An exposed tryptophan, on a sheet it shared with a phenylalanine and a tyrosine, marked the binding site on the target, a Cyanovirin-N domain-containing protein from Colletotrichum. The binder was an antibody Fv, and a script chose its substitutions. All structures and binding effects here came from computation, with nothing measured at the bench.

Target sequence: MKVSAVLALFATSAIATEFGKTCRDEHIDANTDVLTAKCDTGDGKGTLLDTSLNLNDCFGFQNNQIQYANQGHFGDVCKDCFSYRLPDPIYEIFGVFRVWMNCTCNGSPTESAINLDKTPISNKFGTLSCARG

Starting design: VH: QVQLVQSGAEVKKPGASVKVSCKASGYTITNDSMNWVRQAPGQGLEWMGWIVTMINRTNYAQKVQGRVTMTADTSTSTAYMDLRSLRSDDTAVYYCARIDLRDKDGAMKVWGQGTTVTVSS VL: DIVMTQTPLSLSVTPGQPASISCKSSQSLVDTNGNDLLYWYLQKPGQPPQLLIYKASNRDSGVPDRFSGSGSGTDFTLKISRVEAEDVGIYYCMQTLGPYITFGQGTKVEIK

Folding the sequences together gives this model.
Amino acid sequence: MKVSAVLALFATSAIATEFGKTCRDEHIDANTDVLTAKCDTGDGKGTLLDTSLNLNDCFGFQNNQIQYANQGHFGDVCKDCFSYRLPDPIYEIFGVFRVWMNCTCNGSPTESAINLDKTPISNKFGTLSCARG
Amino acid sequence: QVQLVQSGAEVKKPGASVKVSCKASGYTITNDSMNWVRQAPGQGLEWMGWIVTMINRTNYAQKVQGRVTMTADTSTSTAYMDLRSLRSDDTAVYYCARIDLRDKDGAMKVWGQGTTVTVSS
Amino acid sequence: DIVMTQTPLSLSVTPGQPASISCKSSQSLVDTNGNDLLYWYLQKPGQPPQLLIYKASNRDSGVPDRFSGSGSGTDFTLKISRVEAEDVGIYYCMQTLGPYITFGQGTKVEIK
Repeated sequence: MKVSAVLALFATSAIATEFGKTCRDEHIDANTDVLTAKCDTGDGKGTLLDTSLNLNDCFGFQNNQIQYANQGHFGDVCKDCFSYRLPDPIYEIFGVFRVWMNCTCNGSPTESAINLDKTPISNKFGTLSCARG
Repeated sequence: QVQLVQSGAEVKKPGASVKVSCKASGYTITNDSMNWVRQAPGQGLEWMGWIVTMINRTNYAQKVQGRVTMTADTSTSTAYMDLRSLRSDDTAVYYCARIDLRDKDGAMKVWGQGTTVTVSS
Repeated sequence: DIVMTQTPLSLSVTPGQPASISCKSSQSLVDTNGNDLLYWYLQKPGQPPQLLIYKASNRDSGVPDRFSGSGSGTDFTLKISRVEAEDVGIYYCMQTLGPYITFGQGTKVEIK
């Protein structure tokens, strides 16, 4: 519904899931599993804040998959993580990209990938968070 | 040394299919967008599609949609392009080209040597 | 599909002289990170294409500094400050912003 977009123009509470829509320059440090990005504060002026999020607070490794888990510490079994963008597979194919993460994990198979834009990671007024709510 | 080595030349009749292989050496293809690009004699480059190998997701150019299948076998580090219902205007050199997803440049930096496919009656 | 239009389609250059190739896209190539997803390739006779410039203006490793890319949005230029014999071939621009990757028609550069 377009009411949410109007509220974002008022910069009152632009809590955006799919953080890739409102953040740019995302990078994952393979040694620390910290995601950094520049995220829109929602002030309507295009102001970006530098922000970081330790992905070990957001994910664990279960069932041979990286999955959302509060304080999941996926980095205990997953290494060499990096991010990249792929086009959205549905009708938003014109310039709409989603942020993915690949890692090498102690699973079978060892390769693991997750669409970060389909996780609880969100941009809360320019700050990345994976807390639900 | 990172290389892509493609299968040999093919001669086919209209209506047949061709499957071109692209084997990586010096690395595994797990973190790739493997692209296929063809070039008809005397013509420019035409992108056919890509496969993101880790998630087995494909994207095909509209002109070949429905006639092409791209696959990858990460255990052998080999990508494949299968083109069906061949026509004379499918005569071309077919290249595989790697985009390394770790590399934020987004460029096709490593290319196979090309596979000539000739479709004639 | 994003249409990429190159001009000229053919260019004959005296050795040591500059060359300039234009590439225009049917829509902006700027992604959500602010990058122009525009690339330049050279295909020398009998060879696969090789990357020269990525994201409009960045030279790939090992590419001589006589090659430069510029432009943004929809209008892009590849310049060769001093053409050498080894620069002969067909130059292509390419975009990756759209879901379907597309190339320009190519510009053939010859020494004359």

Binder residues carry HC or LC for the heavy or light chain, and unprefixed residues belong to the target. Numbering is sequential along each chain. The parent means the best design at the time.

The first mutant, HC N31H, replaced an asparagine that lay against Phe82 and hydrogen-bonded to Asn102. The predicted verdict was a loss. Histidine kept the Phe82 contact but not the hydrogen bond, and HC Lys104 lost its bond to the Ser83 backbone. The ring probably could not place a polar atom where the smaller amide had.

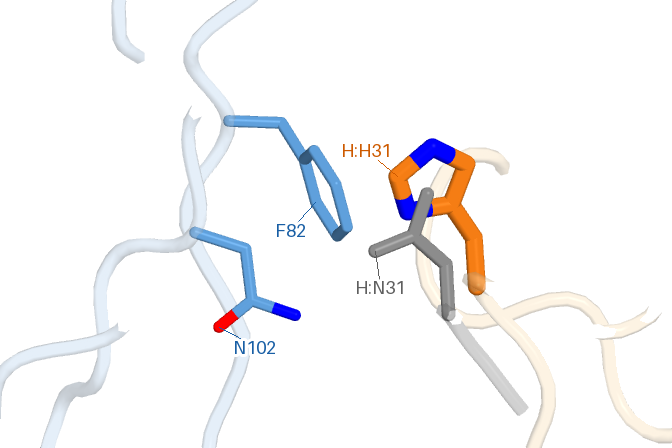
HC N31H beside Phe82 and Asn102, with the old side chain gray, the new one orange and target residues blue. Only one of the repeated predictions is pictured each time, with dashes for its possible hydrogen bonds; the text follows the consensus of the predictions, so the two can differ.

HC R102T + LC N33G removed an arginine resting on Phe82 and an asparagine that met Arg24 and bonded to the Asp25 backbone. With these changes, the complex was expected to form far less readily. No reliable binding mode emerged. Shortening both side chains may have loosened separate footholds, though neither substitution could be blamed alone.

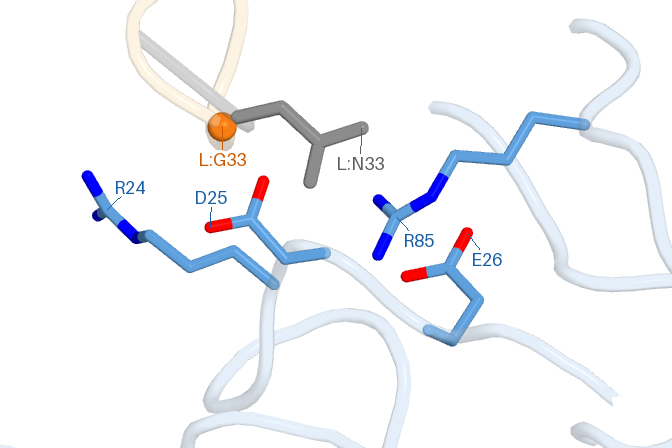
LC N33G, laid onto the parent's pose, with Arg24, Asp25, Glu26 and Arg85.

LC T32E + LC T96L changed one threonine that hydrogen-bonded to Arg85 and another that grazed Phe97. For predicted binding, the pair was highly detrimental, and the Fv could not be placed with confidence. Glutamate might seem a natural partner for Arg85, but the acidic Asp25 and Glu26 nearby may have opposed it, or the leucine may have fitted poorly.

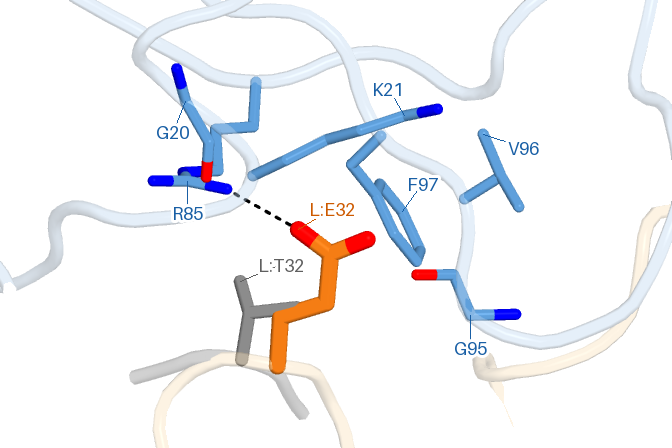
LC T32E with Gly20, Lys21, Arg85, Gly95, Val96 and Phe97.

HC M54Y exchanged a methionine that lay across Asn102 and Glu111. With it, the Fv was predicted to rank far below the parent as a binder. Its position on the target became uncertain, which suggested that a rigid aromatic ring could not fit where the flexible methionine had.

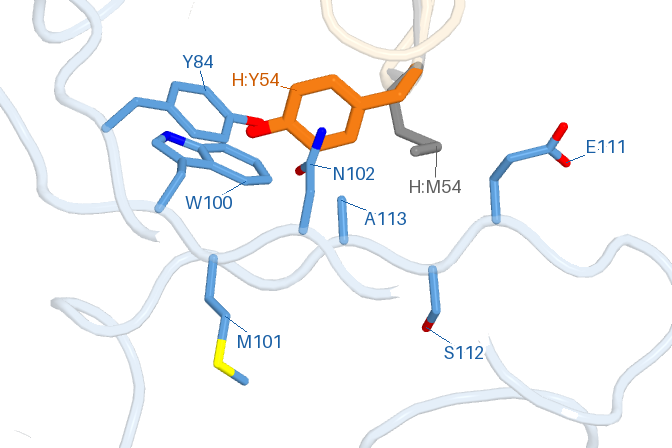
HC M54Y, superimposed on the parent's pose, with Tyr84, Trp100, Met101, Asn102 and Glu111 to Ala113.

HC M54N + HC I55Y altered that same methionine and the adjacent isoleucine, which leaned on Trp100. In the model, this mutant appeared to bind much less tightly. It had no dependable pose. A polar amide beside a bulky ring plausibly disrupted a patch where aliphatic side chains had met the sheet.

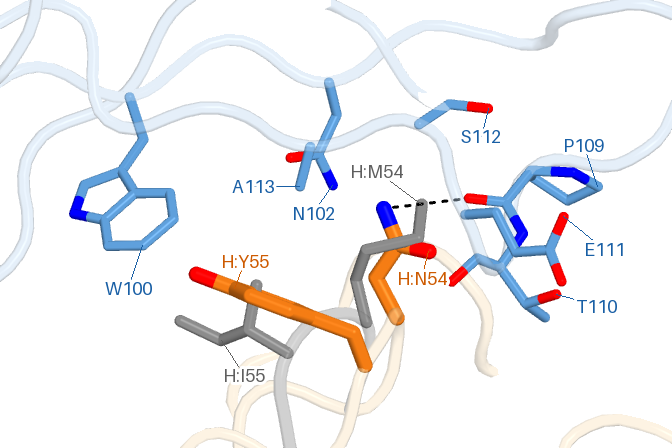
HC M54N + HC I55Y with Trp100, Asn102 and Pro109 to Ala113.

HC M54Y + LC L97Y replaced the methionine over Asn102 and Glu111 along with a leucine that brushed Gly95 and Phe97. The pair seemed to diminish computed affinity sharply, again leaving the placement unresolved. HC M54Y had done that alone, so little could be learned about the LC tyrosine.

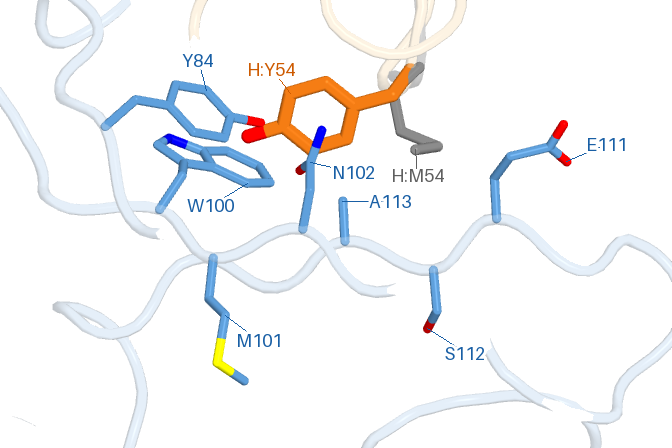
HC M54Y from this double mutant, laid onto the parent's pose, with Tyr84, Trp100, Met101, Asn102 and Glu111 to Ala113.

LC T32I + LC Y100R changed the threonine bonded to Arg85 and a tyrosine with no lasting target contact. The computed verdict was a gain, and this mutant became the parent. LC Arg100 formed a salt bridge with Glu92, on a target helix, and LC Pro99 settled against Pro87. LC Ile32 gave up the hydrogen bond and only skimmed Gly20, Lys21, Cys23, Arg24 and Arg85. The new charge pair offered a plausible explanation, but its share was not isolated.

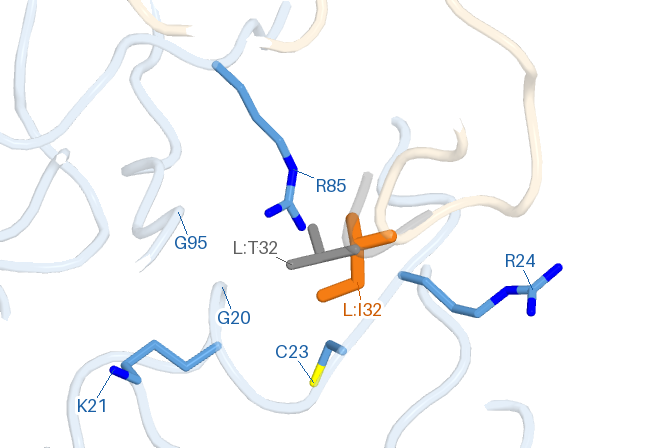
LC T32I with Gly20, Lys21, Cys23, Arg24, Arg85 and Gly95.

LC L97R replaced a CDR-L3 leucine that by then only grazed Phe97. With arginine there, the complex was predicted to form more readily, and the substitution was carried forward. The new side chain made just glancing contact with Gly95 and Phe97, which did not explain the gain. Longer-range attraction to acidic target residues was one possibility.

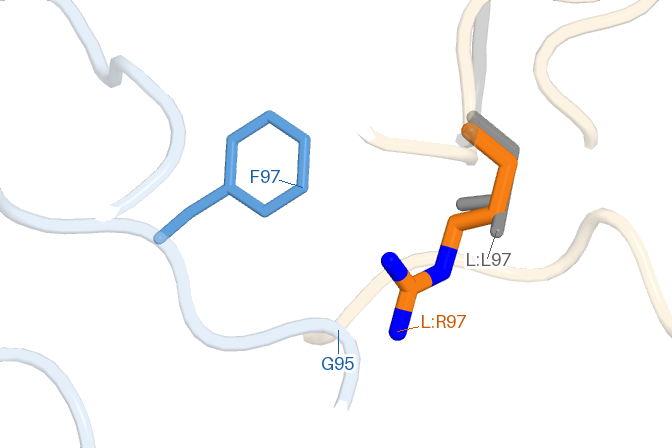
LC L97R with Gly95 and Phe97.

LC N33E + LC R97M changed the asparagine hydrogen-bonded to Arg24 and the Asp25 backbone, plus the arginine beside Gly95 and Phe97. For modelled binding, the combination was detrimental. Glutamate kept the Asp25 bond but brought negative charge close to Asp25 and Glu26, while methionine brushed Phe97. HC Lys104 traded its backbone partner Ser83 for Glu26, and LC Pro99 left Pro87. Repulsion was a likely contributor, as was removal of the previously helpful arginine.

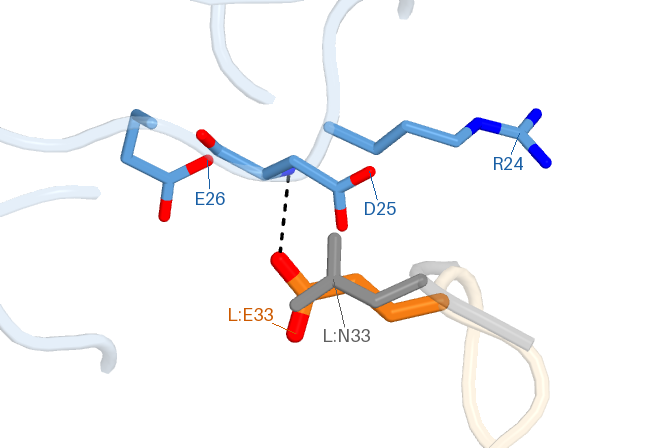
LC N33E with Arg24, Asp25 and Glu26.

LC P99V exchanged a proline that sat against Pro87 and Glu92. With valine, the Fv was predicted to rank alongside the parent, which was retained. Valine met the same residues, suggesting that a small nonpolar side chain sufficed without proline's ring.

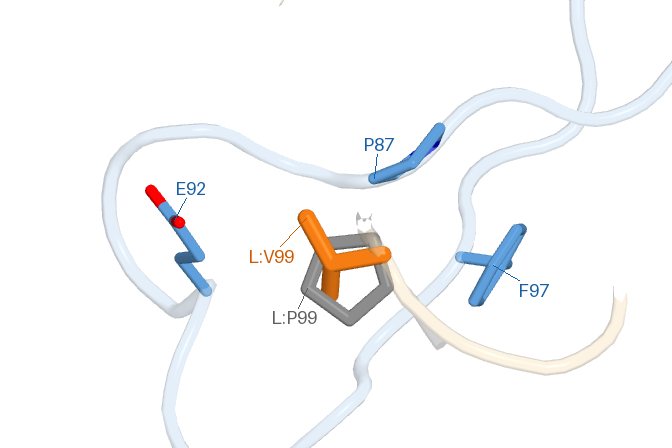
LC P99V with Pro87, Glu92 and Phe97.

HC I55V + HC L101Y altered the isoleucine on Trp100 and a CDR-H3 leucine nestled against Phe82 and Tyr84. The modelled Fv appeared to bind far less tightly and found no trustworthy pose. Valine may have reached the tryptophan less well, tyrosine may have crowded the target's rings, or both.

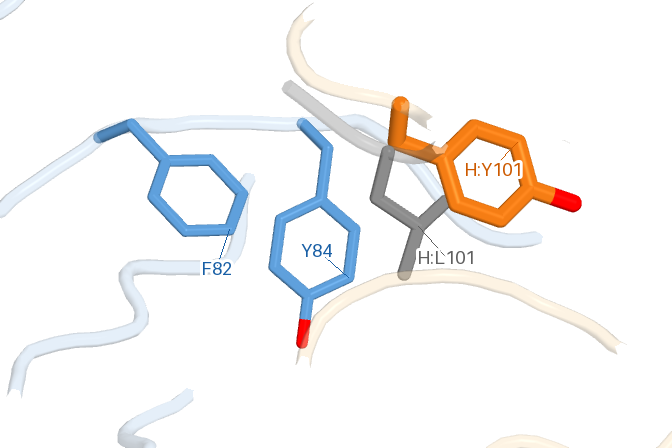
HC L101Y, overlaid on the parent's pose, with Phe82 and Tyr84.

HC T28S trimmed a CDR-H1 threonine that had no persistent contact with the target. It seemed to leave predicted affinity intact and was not adopted. Serine made no steady contact either, so the missing methyl group probably had no role at the interface.

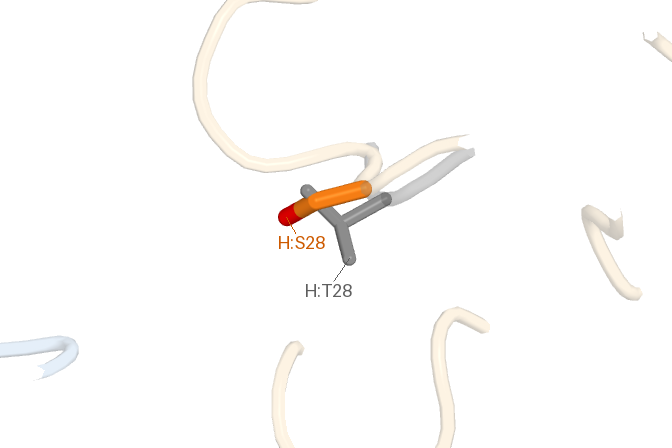
HC T28S, with no target residue near enough to be drawn.

HC N31H + LC R100Y replaced the asparagine at Phe82 and Asn102 and the arginine paired with Glu92. The model's verdict was a loss. Histidine again lacked the Asn102 bond, tyrosine merely skimmed Glu92, and HC Leu101 slipped off Phe82. Losing the salt bridge probably hurt, but HC N31H had been unfavorable alone, so this did not establish the arginine's value.

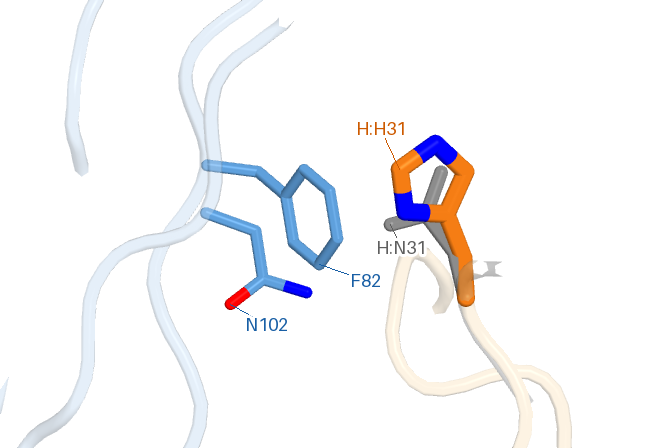
HC N31H from this double mutant, with Phe82 and Asn102.

HC M54I + HC R57M changed two CDR-H2 residues. In the parent, the methionine rested on Asn102, and the arginine lightly touched Pro87, Pro89 and Trp100. With both replaced, the complex was expected to form more readily, making this the new parent. HC Ile54 fitted against Asn102, Glu111, Ser112 and Ala113, while HC Met57 lay on Trp100. A compact branched side chain may have suited the strand surface, and methionine the indole ring, though the credit could not be divided.

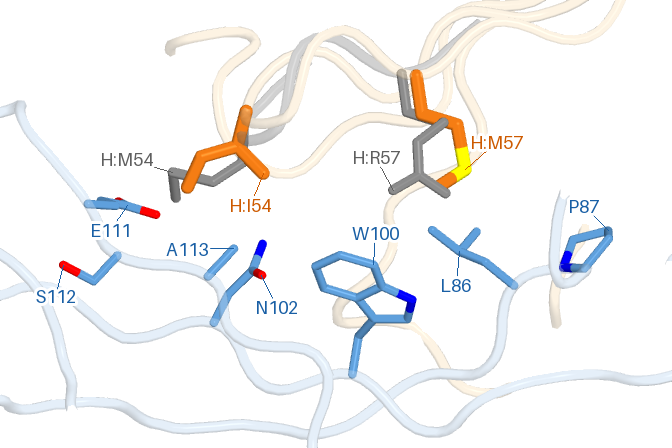
HC M54I + HC R57M with Leu86, Pro87, Trp100, Asn102 and Glu111 to Ala113.

HC L101F + LC I32F replaced the leucine on Phe82 and Tyr84 and the isoleucine that skimmed Gly20, Lys21, Cys23, Arg24 and Arg85. For computed binding, the pair was strongly detrimental. Yet HC Phe101 kept both aromatic partners and reached Leu86, and LC Phe32 pressed on Thr22, Cys23 and Arg24. Glu111 also gained contact with HC Asn31 and a salt bridge with HC Arg102. These contacts did not account for the loss, though accommodating the rings may have introduced strain.

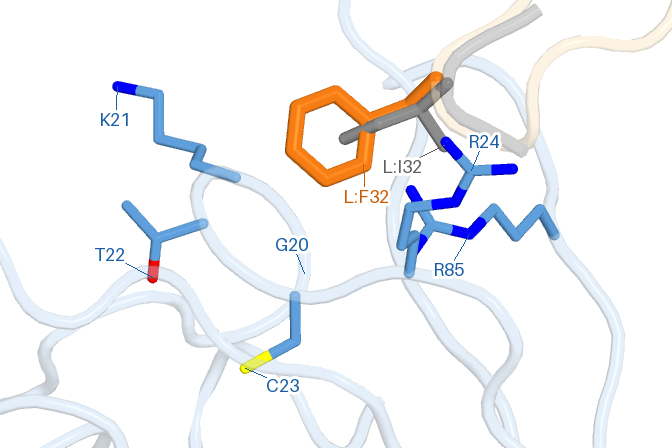
LC I32F with Gly20 to Arg24 and Arg85.

HC I54M + LC I32S exchanged the isoleucine covering Asn102 and Glu111 to Ala113 and the one lying loosely near Arg24 and Arg85. With these, the Fv was predicted to rank below the parent. Methionine touched Asn102 and Pro109 but gave up the Glu111 to Ala113 stretch. LC Ser32 hydrogen-bonded to Arg85, and LC Arg97 to the Gly95 backbone. The new bonds apparently did not repay the loss of one or both isoleucines.

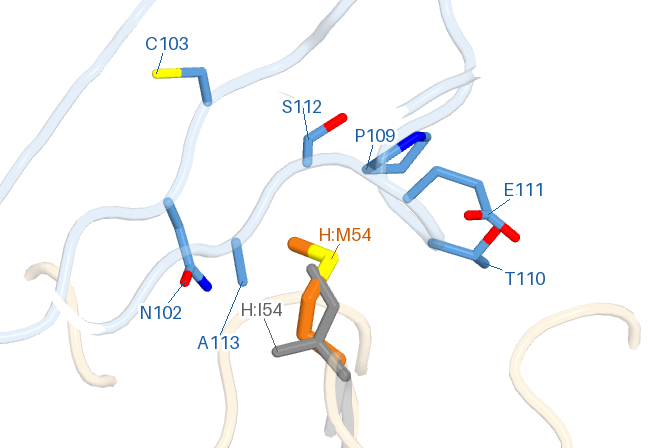
HC I54M with Asn102, Cys103 and Pro109 to Ala113.

The best design overall carried HC M54I + HC R57M + LC T32I + LC L97R + LC Y100R. It was predicted to bind far better than the starting design, with a confidently modelled interface.

Final design: VH: QVQLVQSGAEVKKPGASVKVSCKASGYTITNDSMNWVRQAPGQGLEWMGWIVTIINMTNYAQKVQGRVTMTADTSTSTAYMDLRSLRSDDTAVYYCARIDLRDKDGAMKVWGQGTTVTVSS VL: DIVMTQTPLSLSVTPGQPASISCKSSQSLVDINGNDLLYWYLQKPGQPPQLLIYKASNRDSGVPDRFSGSGSGTDFTLKISRVEAEDVGIYYCMQTRGPRITFGQGTKVEIK

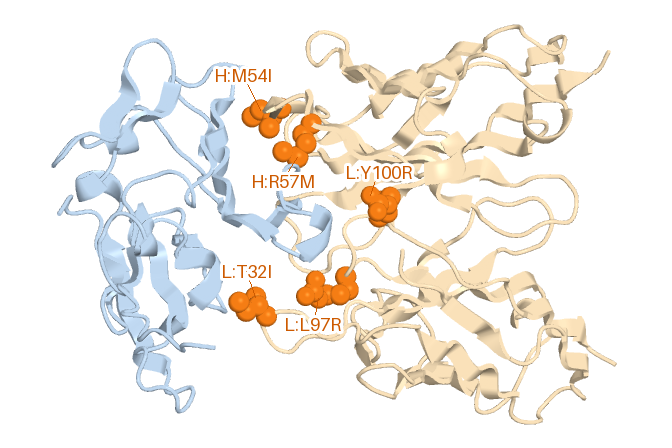
The whole final complex, with the target pale blue, the binder pale orange and side chains that differ from the start as orange spheres.

The predictions favored a heavy chain that covered the target's sheet mostly with medium-sized nonpolar side chains: HC Ile54 along Asn102 and Glu111 to Ala113, HC Ile55 and HC Met57 on Trp100, and HC Leu101 on Phe82 and Tyr84. They preferred the amide of HC Asn31, which finally bonded to Asn102 and Glu111, over histidine. HC Arg102 on Phe82 was never varied alone. HC Thr30 on Glu111, HC Trp50 on Pro87, HC Val52 on Leu86 and HC Lys104 at the Ser83 backbone went untested.

On the light chain, the favored design placed LC Arg100 opposite Glu92, LC Arg97 near Gly95 and Phe97, neutral LC Asn33 at Arg24 and Asp25, and LC Ile32 loosely beside Arg85. Proline or valine served at LC position 99. The predictions argued against tyrosine at HC position 54 and, on the weaker evidence of paired substitutions, against aromatic rings at HC positions 55 and 101 or LC position 32, and glutamate at LC positions 32 and 33. Added contacts alone did not guarantee better predicted binding.